# Mutating an antibody Fv against a DNA mismatch repair protein

The starting design was an antibody Fv modelled against a DNA mismatch repair protein from Microbacteriaceae, possibly just one domain of it. The structures and effects described here are all model predictions, and none was checked by experiment.

Target sequence: MSRAGLALVRVHDDLWRVTRTDGEVLGYVERFEVVGGLRYRAKRYIARQGRFVAMGDFWGFESAVDCF

Starting design: VH: EVQLVQSGAEVKKPGESLRISCKGSGYTFTLYLFEWVRQMPGKGLEWMGDIYLGGSYINYSPSFQGHVTISADKSISTAYLQWSSLKASDTAMYYCAREGPRFFDTPAYWGQGTLVTVSS VL: DIVMTQTPLSLPVTPGEPASISCKSSQSLYNEFLESDLLTWYLQKPGQSPQLLIYWASYRASGVPDRFSGSGSGTDFTLKISRVEAEDVGVYYCQNSNITPLTFGQGTKLEIK

Co-folded model of the target and the binder:
């Protein structure tokens, strides 16, 4: 429901940065190849743990963005 | 709608074990931080620790390290808080909370609380 | 450990008047990866679970009236209520949401006088 208020900036061929429209970084979408085609991984930084984590893998780019 | 439902109130004696639960609902797939917060009678909120279900990464407050165990079963979107040996000072309300989209690192959804009474 | 200090601890307010609560942290809550101050405000109404009011120092959570505002950065943060209503009664907590342990402030009890 929440595509409004998000911006996507392609920072690499297979990597998009997801931000709020006011510039706050929420995370990333990463494209990668598997048997059967291209998948998309939603990733984000967990501040309290000091690390990036995967939120899920999806066949559709939009599905990965919907994690945000 | 996301909801966190905690297990029911418990009355226990010192030295007994206990596991309480916090079940998230509203979808079949969840990779979010859950945290546990203690509130002793008449006192403020205390962060106990958290767990990220997607990778089983766990943090504990130093005050609770070694006294409680935080765990989860991501297949049923459930986080757990467990004691191997309860103390009377564990009498408190225990809340779970979960972050959400756009609210990362921020507990946006709170369970109703589980009252644990430990008395000899 | 980051110490979170709230002032005042008790805040009696006449309905319709403004209220202001200070929260100070012993270390900066600025997160360089998120480019934001990870300070959270909650309200715990009598007999209820805490509810999110403000996240990342200044963003109102969904459904929170616009009379609530958060401000500040680094180590100094403020929650303001422009016109206090009876439903605002409860205990307000700030929390460090940046660096473990994720300590809370002591709480500020807001009461109608």
């Amino acid at each position: 429901m929440s595509r409004a208020g998000l911006a996507l900036v392609r920072v690499h061929d297979d990597l998009w940065r997801v931000t709020r429209t006011d510039g706050e970084v929420l995370g990333y979408v990463e494209r990668f190849e598997v048997v059967g085609g291209l998948r998309y991984r939603a990733k984000r930084y967990i501040a309290r743990q000091g690390r990036f984590v995967a939120m899920g893998d999806f066949w559709g780019f939009e599905s990965a963005v919907d994690c945000f | 709608e996301v909801q966190l439902v905690q297990s029911g109130a418990e009355v226990k004696k010192p030295g007994e074990s206990l596991r309480i639960s916090c079940k998230g609902s509203g979808y079949t797939f969840t990779l979010y931080l859950f945290e546990w917060v203690r509130q002793m009678p008449g006192k403020g909120l205390e962060w106990m620790g958290d767990i990220y279900l997607g990778g089983s990464y766990i943090n504990y407050s130093p005050s609770f390290q070694g006294h409680v165990t935080i765990s989860a079963d991501k297949s049923i979107s459930t986080a757990y808080l467990q004691w191997s040996s309860l103390k009377a000072s564990d009498t408190a309300m225990y809340y779970c909370a979960r972050e959400g989209p756009r609210f990362f690192d921020t507990p946006a959804y709170w369970g109703q609380g589980t009252l644990v009474t430990v008395s000899s | 450990d980051i110490v979170m200090t709230q002032t005042p601890l008790s805040l009696p307010v006449t309905p319709g008047e403004p209220a202001s609560i200070s929260c100070k942290s012993s270390q900066s809550l600025y997160n360089e990866f998120l480019e934001s101050d990870l300070l959270t405000w909650y309200l715990q109404k009598p007999g209820q679970s805490p509810q999110l009011l403000i996240y990342w120092a200044s963003y109102r959570a969904s459904g929170v009236p616009d009379r609530f505002s958060g401000s500040g950065s680094g180590t100094d943060f403020t929650l303001k209520i422009s016109r206090v209503e009876a439903e605002d009664v409860g205990v307000y907590y700030c929390q460090n949401s940046n660096i473990t342990p994720l300590t809370f402030g002591q709480g500020t009890k807001l009461e109608i006088k």

Binder residues are labelled HC (heavy chain) or LC (light chain) and numbered sequentially along each chain.

The Fv sat across the target segment from Arg44 to Val53. Target Arg48 formed salt bridges with HC Glu35, Asp50 and Asp105, while target Arg44 paired with HC Glu99. The LC loops lay against target Tyr45 and Glu24. Each mutation was made on the working design, meaning the best one so far, and compared with it.

## Trial 1: HC Leu33→Asp

Taken alone, the HC Leu33→Asp variant was predicted to bind less tightly than the working design. In CDR-H1, the leucine had packed against target Ile46 and Arg48. The model could not place the variant reliably, leaving its contacts unknown. Aspartate might seem a natural partner for arginine, but it probably removed useful nonpolar surface and added charge to an already acidic site. Leu33 stayed.

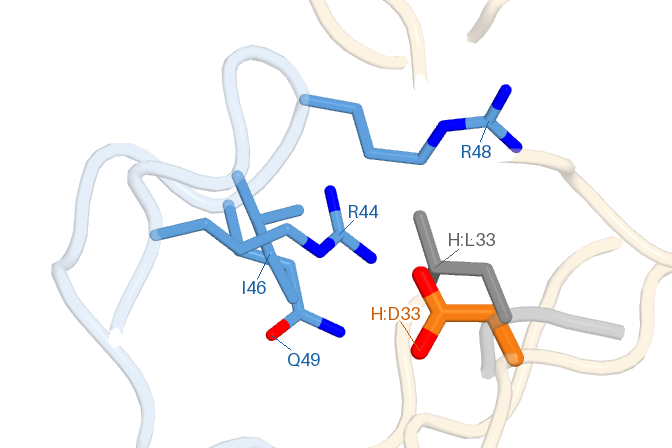
Overlay of HC Leu33→Asp near target Arg44, Ile46, Arg48 and Gln49, with the old side chain gray, the new one orange and target residues blue. These views use one predicted model apiece and draw its polar contacts as dashes; the text goes by what most predictions agree on, which may be fewer bonds.

## Trial 2: LC Leu102→Lys

Introducing LC Leu102→Lys lowered the predicted affinity. This CDR-L3 leucine had rested against target Arg48, and no dependable pose emerged with lysine. An arginine's hydrocarbon stem can pack against leucine, whereas lysine would bring a like charge close, a plausible source of the loss. The mutation was dropped.

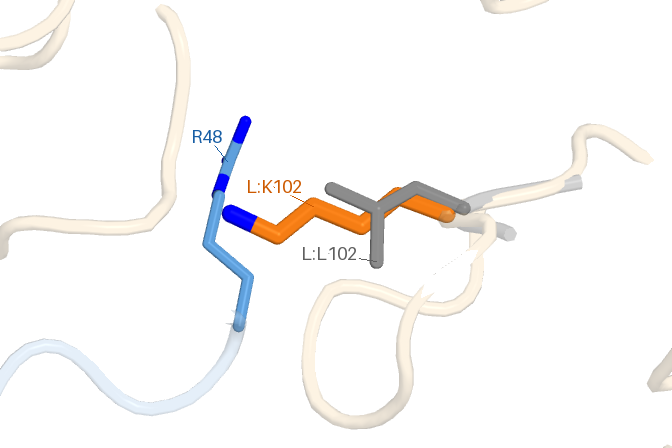
Overlay of LC Leu102→Lys beside target Arg48.

## Trial 3: HC Pro107→Trp

The computed affinity with HC Pro107→Trp trailed that of the working design. The proline, in CDR-H3, had only grazed target Arg48, and the variant's placement was uncertain. So slight a contact explains little, though tryptophan may have crowded the site or the loop may have relied on proline's rigidity. Pro107 was retained.

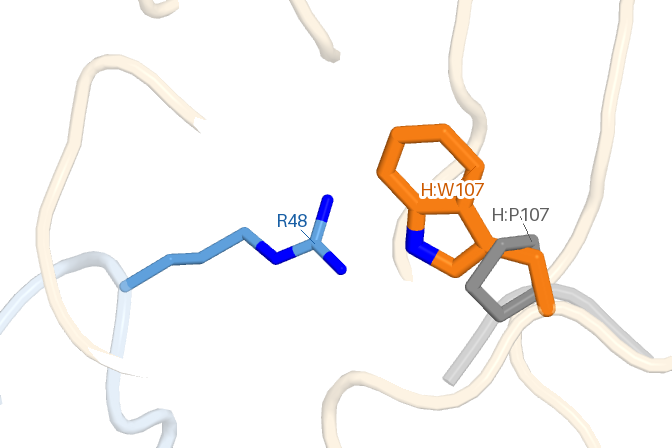
Overlay of HC Pro107→Trp with target Arg48.

## Trial 4: HC Asp50→His

As a result of HC Asp50→His, predicted affinity was lost. The CDR-H2 aspartate had both packed against target Arg48 and formed a salt bridge with it. The variant had no trustworthy pose, but histidine is bulkier and mostly neutral, so it presumably could not replace that charge pairing. The working design kept Asp50.

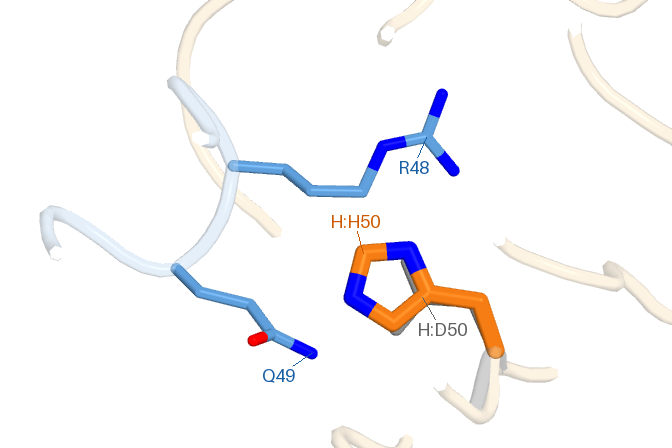
Overlay of HC Asp50→His near target Arg48 and Gln49.

## Trial 5: HC Ile58→Tyr

In the model, the HC Ile58→Tyr variant bound about as tightly as the working design. Both isoleucine and tyrosine merely brushed target Gln49 from this CDR-H2 position. The ring and hydroxyl apparently found nothing further to engage, and the mutation was not carried forward.

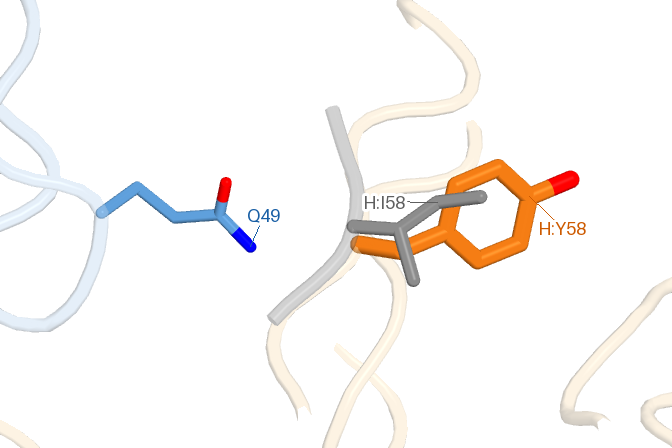
Close-up of HC Ile58→Tyr beside target Gln49.

## Trial 6: LC Tyr55→Arg

Introducing LC Tyr55→Arg reduced the modelled affinity. This framework tyrosine had hydrogen-bonded to target Arg20, and the variant could not be positioned with confidence. A tyrosine hydroxyl can accept a hydrogen bond from arginine, while another arginine would be expected to repel it. Tyr55 remained.

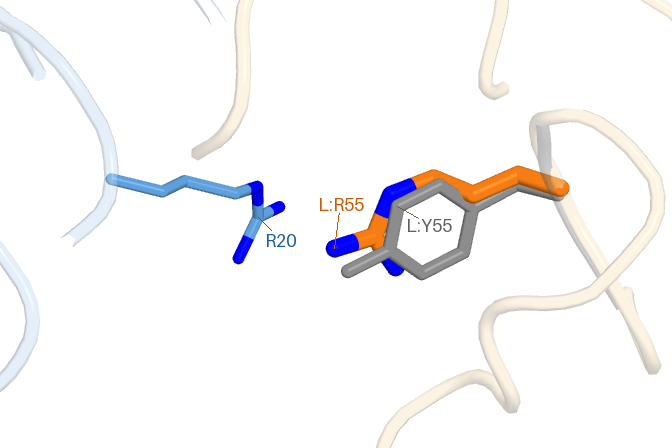
Overlay of LC Tyr55→Arg with target Arg20.

## Trial 7: HC Glu99→Arg

The affinity predicted for HC Glu99→Arg fell short of the working design's. From CDR-H3, the glutamate had formed a salt bridge with target Arg44. No reliable pose was found after the charge reversal, which likely turned an attraction into a repulsion. The mutation was discarded.

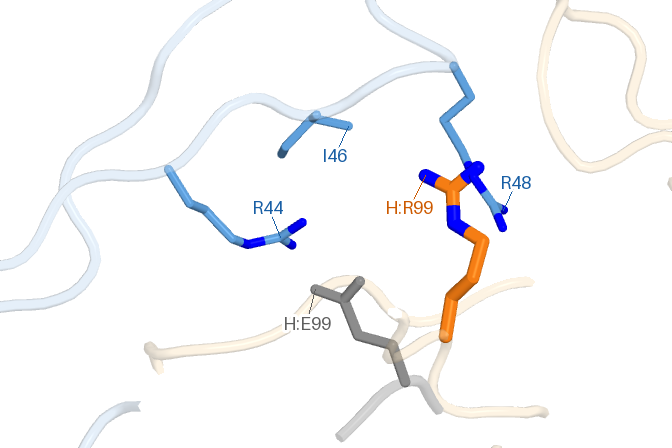
Overlay of HC Glu99→Arg near target Arg44, Ile46 and Arg48.

## Trial 8: LC Asn98→Val

With LC Asn98→Val, predicted affinity was essentially neither gained nor lost. Polar or nonpolar, this CDR-L3 residue made only glancing contact with target Ala47 and Arg48. Elsewhere, HC Leu33 came away from target Ile46 and LC Tyr59 from target Glu24, without evident cost. The working design was unchanged.

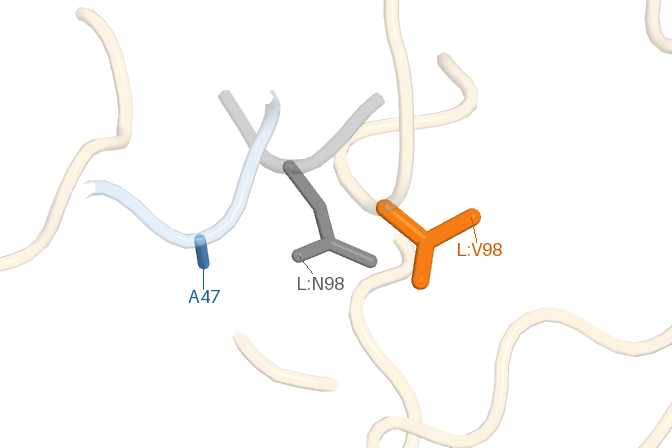
Close-up of LC Asn98→Val beside target Ala47.

## Trial 9: HC Leu33→Phe

Taken alone, the HC Leu33→Phe variant was predicted to bind more tightly than the working design. Phenylalanine kept the leucine's packing on target Ile46 and Arg48 and also reached Gln49. New packing appeared elsewhere too: HC Tyr57 on target Gln49, LC Leu34 on target Val25, and LC Glu35 on target Arg17.

Together with the aspartate result, this suggested a preference for nonpolar bulk at this position. A broad aromatic face suits arginine and may have helped seat the whole Fv. This variant became the working design.

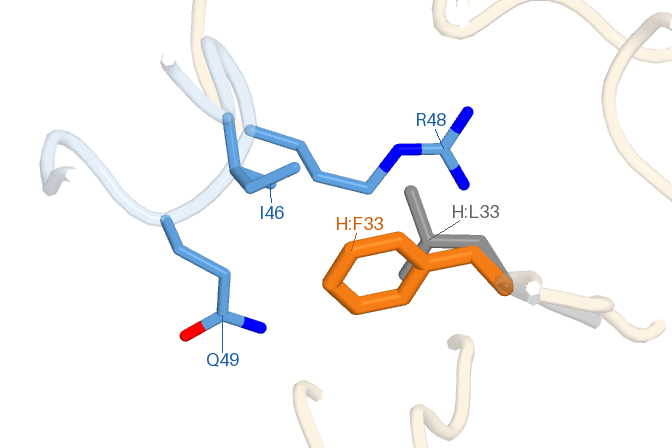
Overlay of HC Leu33→Phe among target Ile46, Arg48 and Gln49.

## Trial 10: HC Phe33→Gly

Introducing HC Phe33→Gly sharply lowered the predicted affinity. Glycine had no side chain to replace the ring against target Ile46, Arg48 and Gln49, and the model settled on no convincing pose. Since glycine adds no charge, the loss supported the view that filling this space mattered. Phe33 was kept.

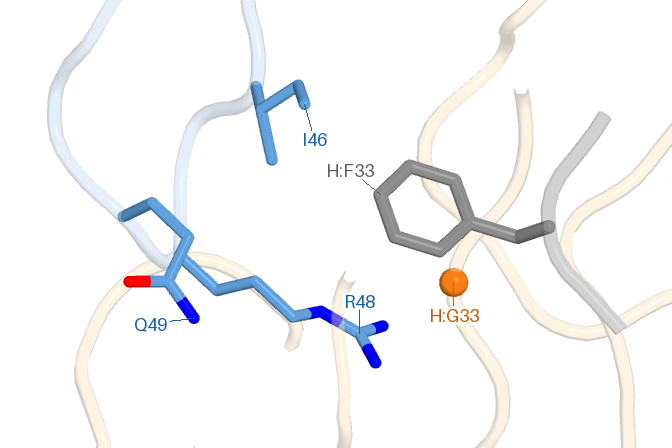
Close-up of HC Phe33→Gly with target Ile46, Arg48 and Gln49.

## Trial 11: LC Tyr59→Gly

The computed affinity with LC Tyr59→Gly fell far below that of the working design. By this stage, the CDR-L2 tyrosine both packed against target Glu24 and hydrogen-bonded to its backbone. The variant's pose was unresolved. Removing the side chain probably loosened the hold on this target loop, and glycine's flexibility may have contributed. Tyr59 stayed.

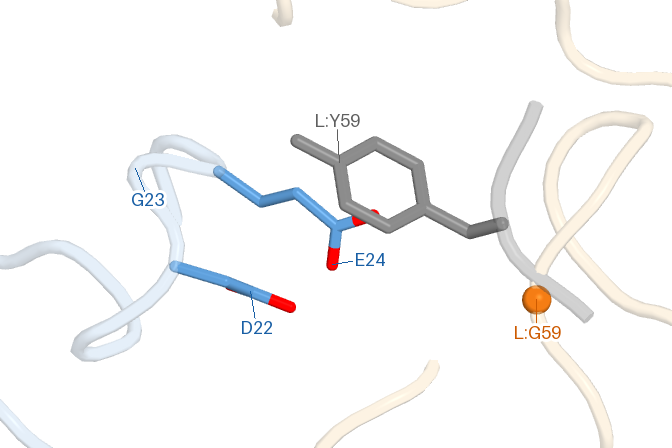
Close-up of LC Tyr59→Gly near target Asp22, Gly23 and Glu24.

## Trial 12: HC Tyr52→Gly

As a result of HC Tyr52→Gly, a great deal of predicted affinity was lost. The CDR-H2 tyrosine had covered Val53 on a target strand, and without it the Fv could not be placed confidently. Glycine would presumably leave that hydrophobic side chain uncovered. The mutation was not adopted.

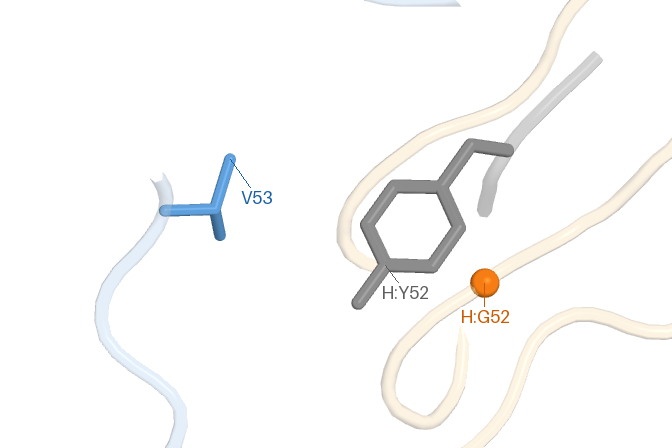
Close-up of HC Tyr52→Gly beside target Val53.

## Trial 13: HC Tyr52→Asn

The HC Tyr52→Asn variant was expected to bind far less tightly than the working design. Again, no reliable pose replaced the one with tyrosine against target Val53. Asparagine has a side chain, but a short, polar one that poorly matches valine. Both substitutions therefore pointed to a need for a large packing surface, and Tyr52 was retained.

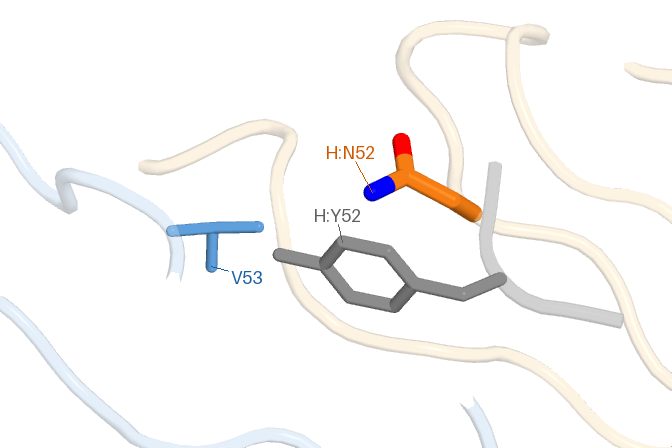
Close-up of HC Tyr52→Asn beside target Val53.

## Trial 14: LC Phe33→Met

Introducing LC Phe33→Met left the predicted affinity about the same. This CDR-L1 phenylalanine had packed on target Tyr45 and Phe52 and hydrogen-bonded through its own backbone to target Tyr28. Methionine preserved all of this and also packed on Tyr28, suggesting that a flexible hydrophobic chain could serve this aromatic patch as well as a ring.

Elsewhere, LC Asn31 lost its packing on target Tyr45 and LC Tyr55 its hydrogen bond to target Arg20, perhaps offsetting any gain. LC Phe33 remained.

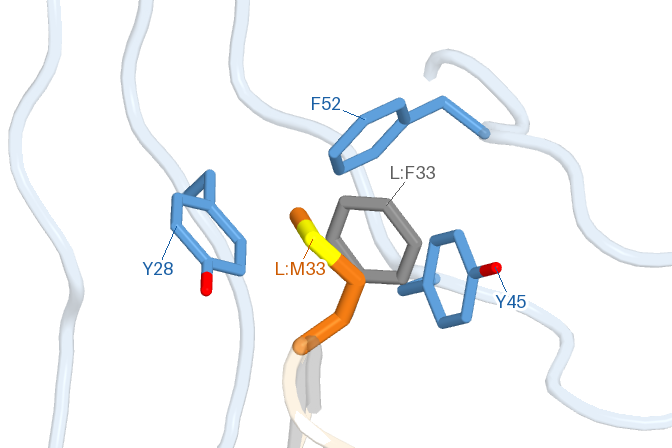
Close-up of LC Phe33→Met among target Tyr28, Tyr45 and Phe52.

## Trial 15: LC Trp56→Arg

The predicted affinity conferred by LC Trp56→Arg far exceeded that of the working design. In CDR-L2, tryptophan had lain against target Glu24 and Val25, whereas arginine hydrogen-bonded to the Val25 backbone. LC Glu35 also gained packing on target Val25. Meanwhile, HC Phe33 lost contact with target Ile46 and Gln49, as did HC Phe103 with target Arg44.

A long hydrogen-bond donor may suit this exposed backbone better than a bulky ring. The nearby acidic target residues Asp22 and Glu24 might also favor positive charge, although Arg56 formed no salt bridge. The contacts only partly explained so large a gain. The variant became the working design.

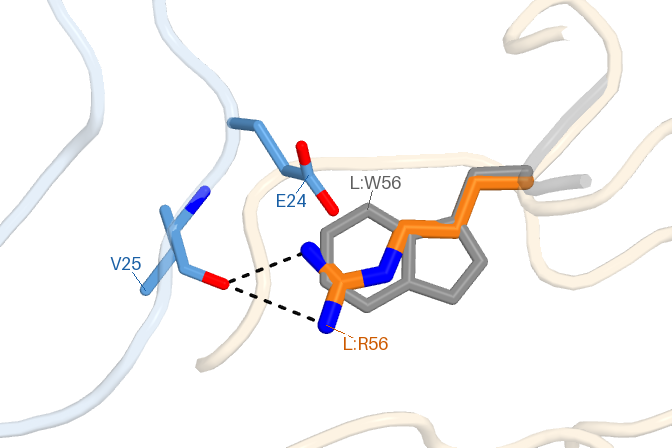
Close-up of LC Trp56→Arg with target Glu24 and Val25.

## Trial 16: LC Ser97→Asn

As a result of LC Ser97→Asn, modelled affinity declined. Serine and asparagine alike made only marginal contact with target Ala47 from CDR-L3, so the contacts did not account for the difference. Ser97 was kept.

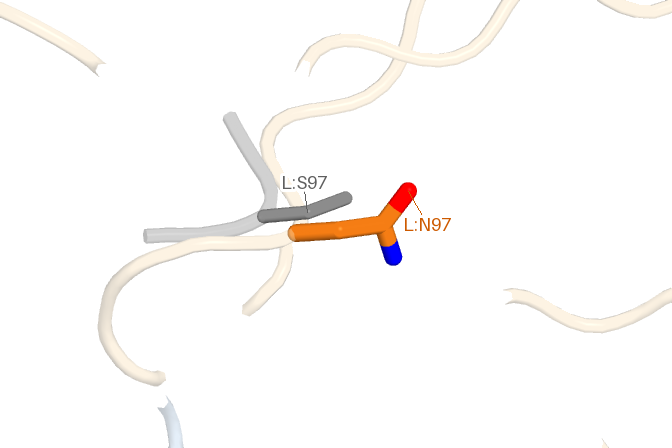
Close-up of LC Ser97→Asn, with no target residue near enough to be drawn.

## The final design

The best design overall carried HC Leu33→Phe and LC Trp56→Arg. It was predicted to bind far better than the starting design, with moderate confidence in the modelled interface.

Final design: VH: EVQLVQSGAEVKKPGESLRISCKGSGYTFTLYFFEWVRQMPGKGLEWMGDIYLGGSYINYSPSFQGHVTISADKSISTAYLQWSSLKASDTAMYYCAREGPRFFDTPAYWGQGTLVTVSS VL: DIVMTQTPLSLPVTPGEPASISCKSSQSLYNEFLESDLLTWYLQKPGQSPQLLIYRASYRASGVPDRFSGSGSGTDFTLKISRVEAEDVGVYYCQNSNITPLTFGQGTKLEIK

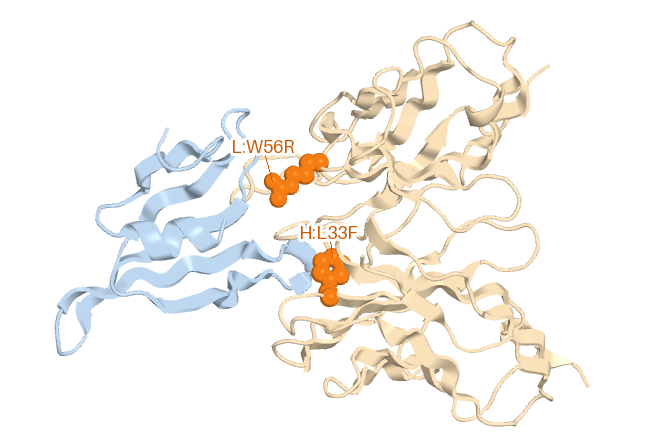
The final complex, with the target pale blue, the binder pale orange, and the mutated HC Phe33 and LC Arg56 side chains as orange spheres.

## What this target wants from a binder

The predictions favor acidic partners for the target's central arginines: HC Asp50 for Arg48, alongside the untested HC Glu35, and HC Glu99 for Arg44. Around Arg48 they also favor nonpolar packing, with phenylalanine the best residue tried at HC 33 and leucine preferred to lysine at LC 102.

The target's hydrophobic patches appear to need substantial side chains, such as HC Tyr52 over Ile46 and Val53, and either phenylalanine or methionine at LC 33 against Tyr45 and Phe52. Along target Glu24 and Val25, the predictions favor long side chains that can hydrogen-bond to the backbone, namely LC Tyr59 and LC Arg56.

They disfavor positive charge facing the target's arginines, aspartate in place of packing at HC 33, and small residues at HC 33, HC 52 or LC 59. Mutations at positions that scarcely reached the target brought no predicted gain, and those at HC Pro107 and LC Ser97 came at a cost.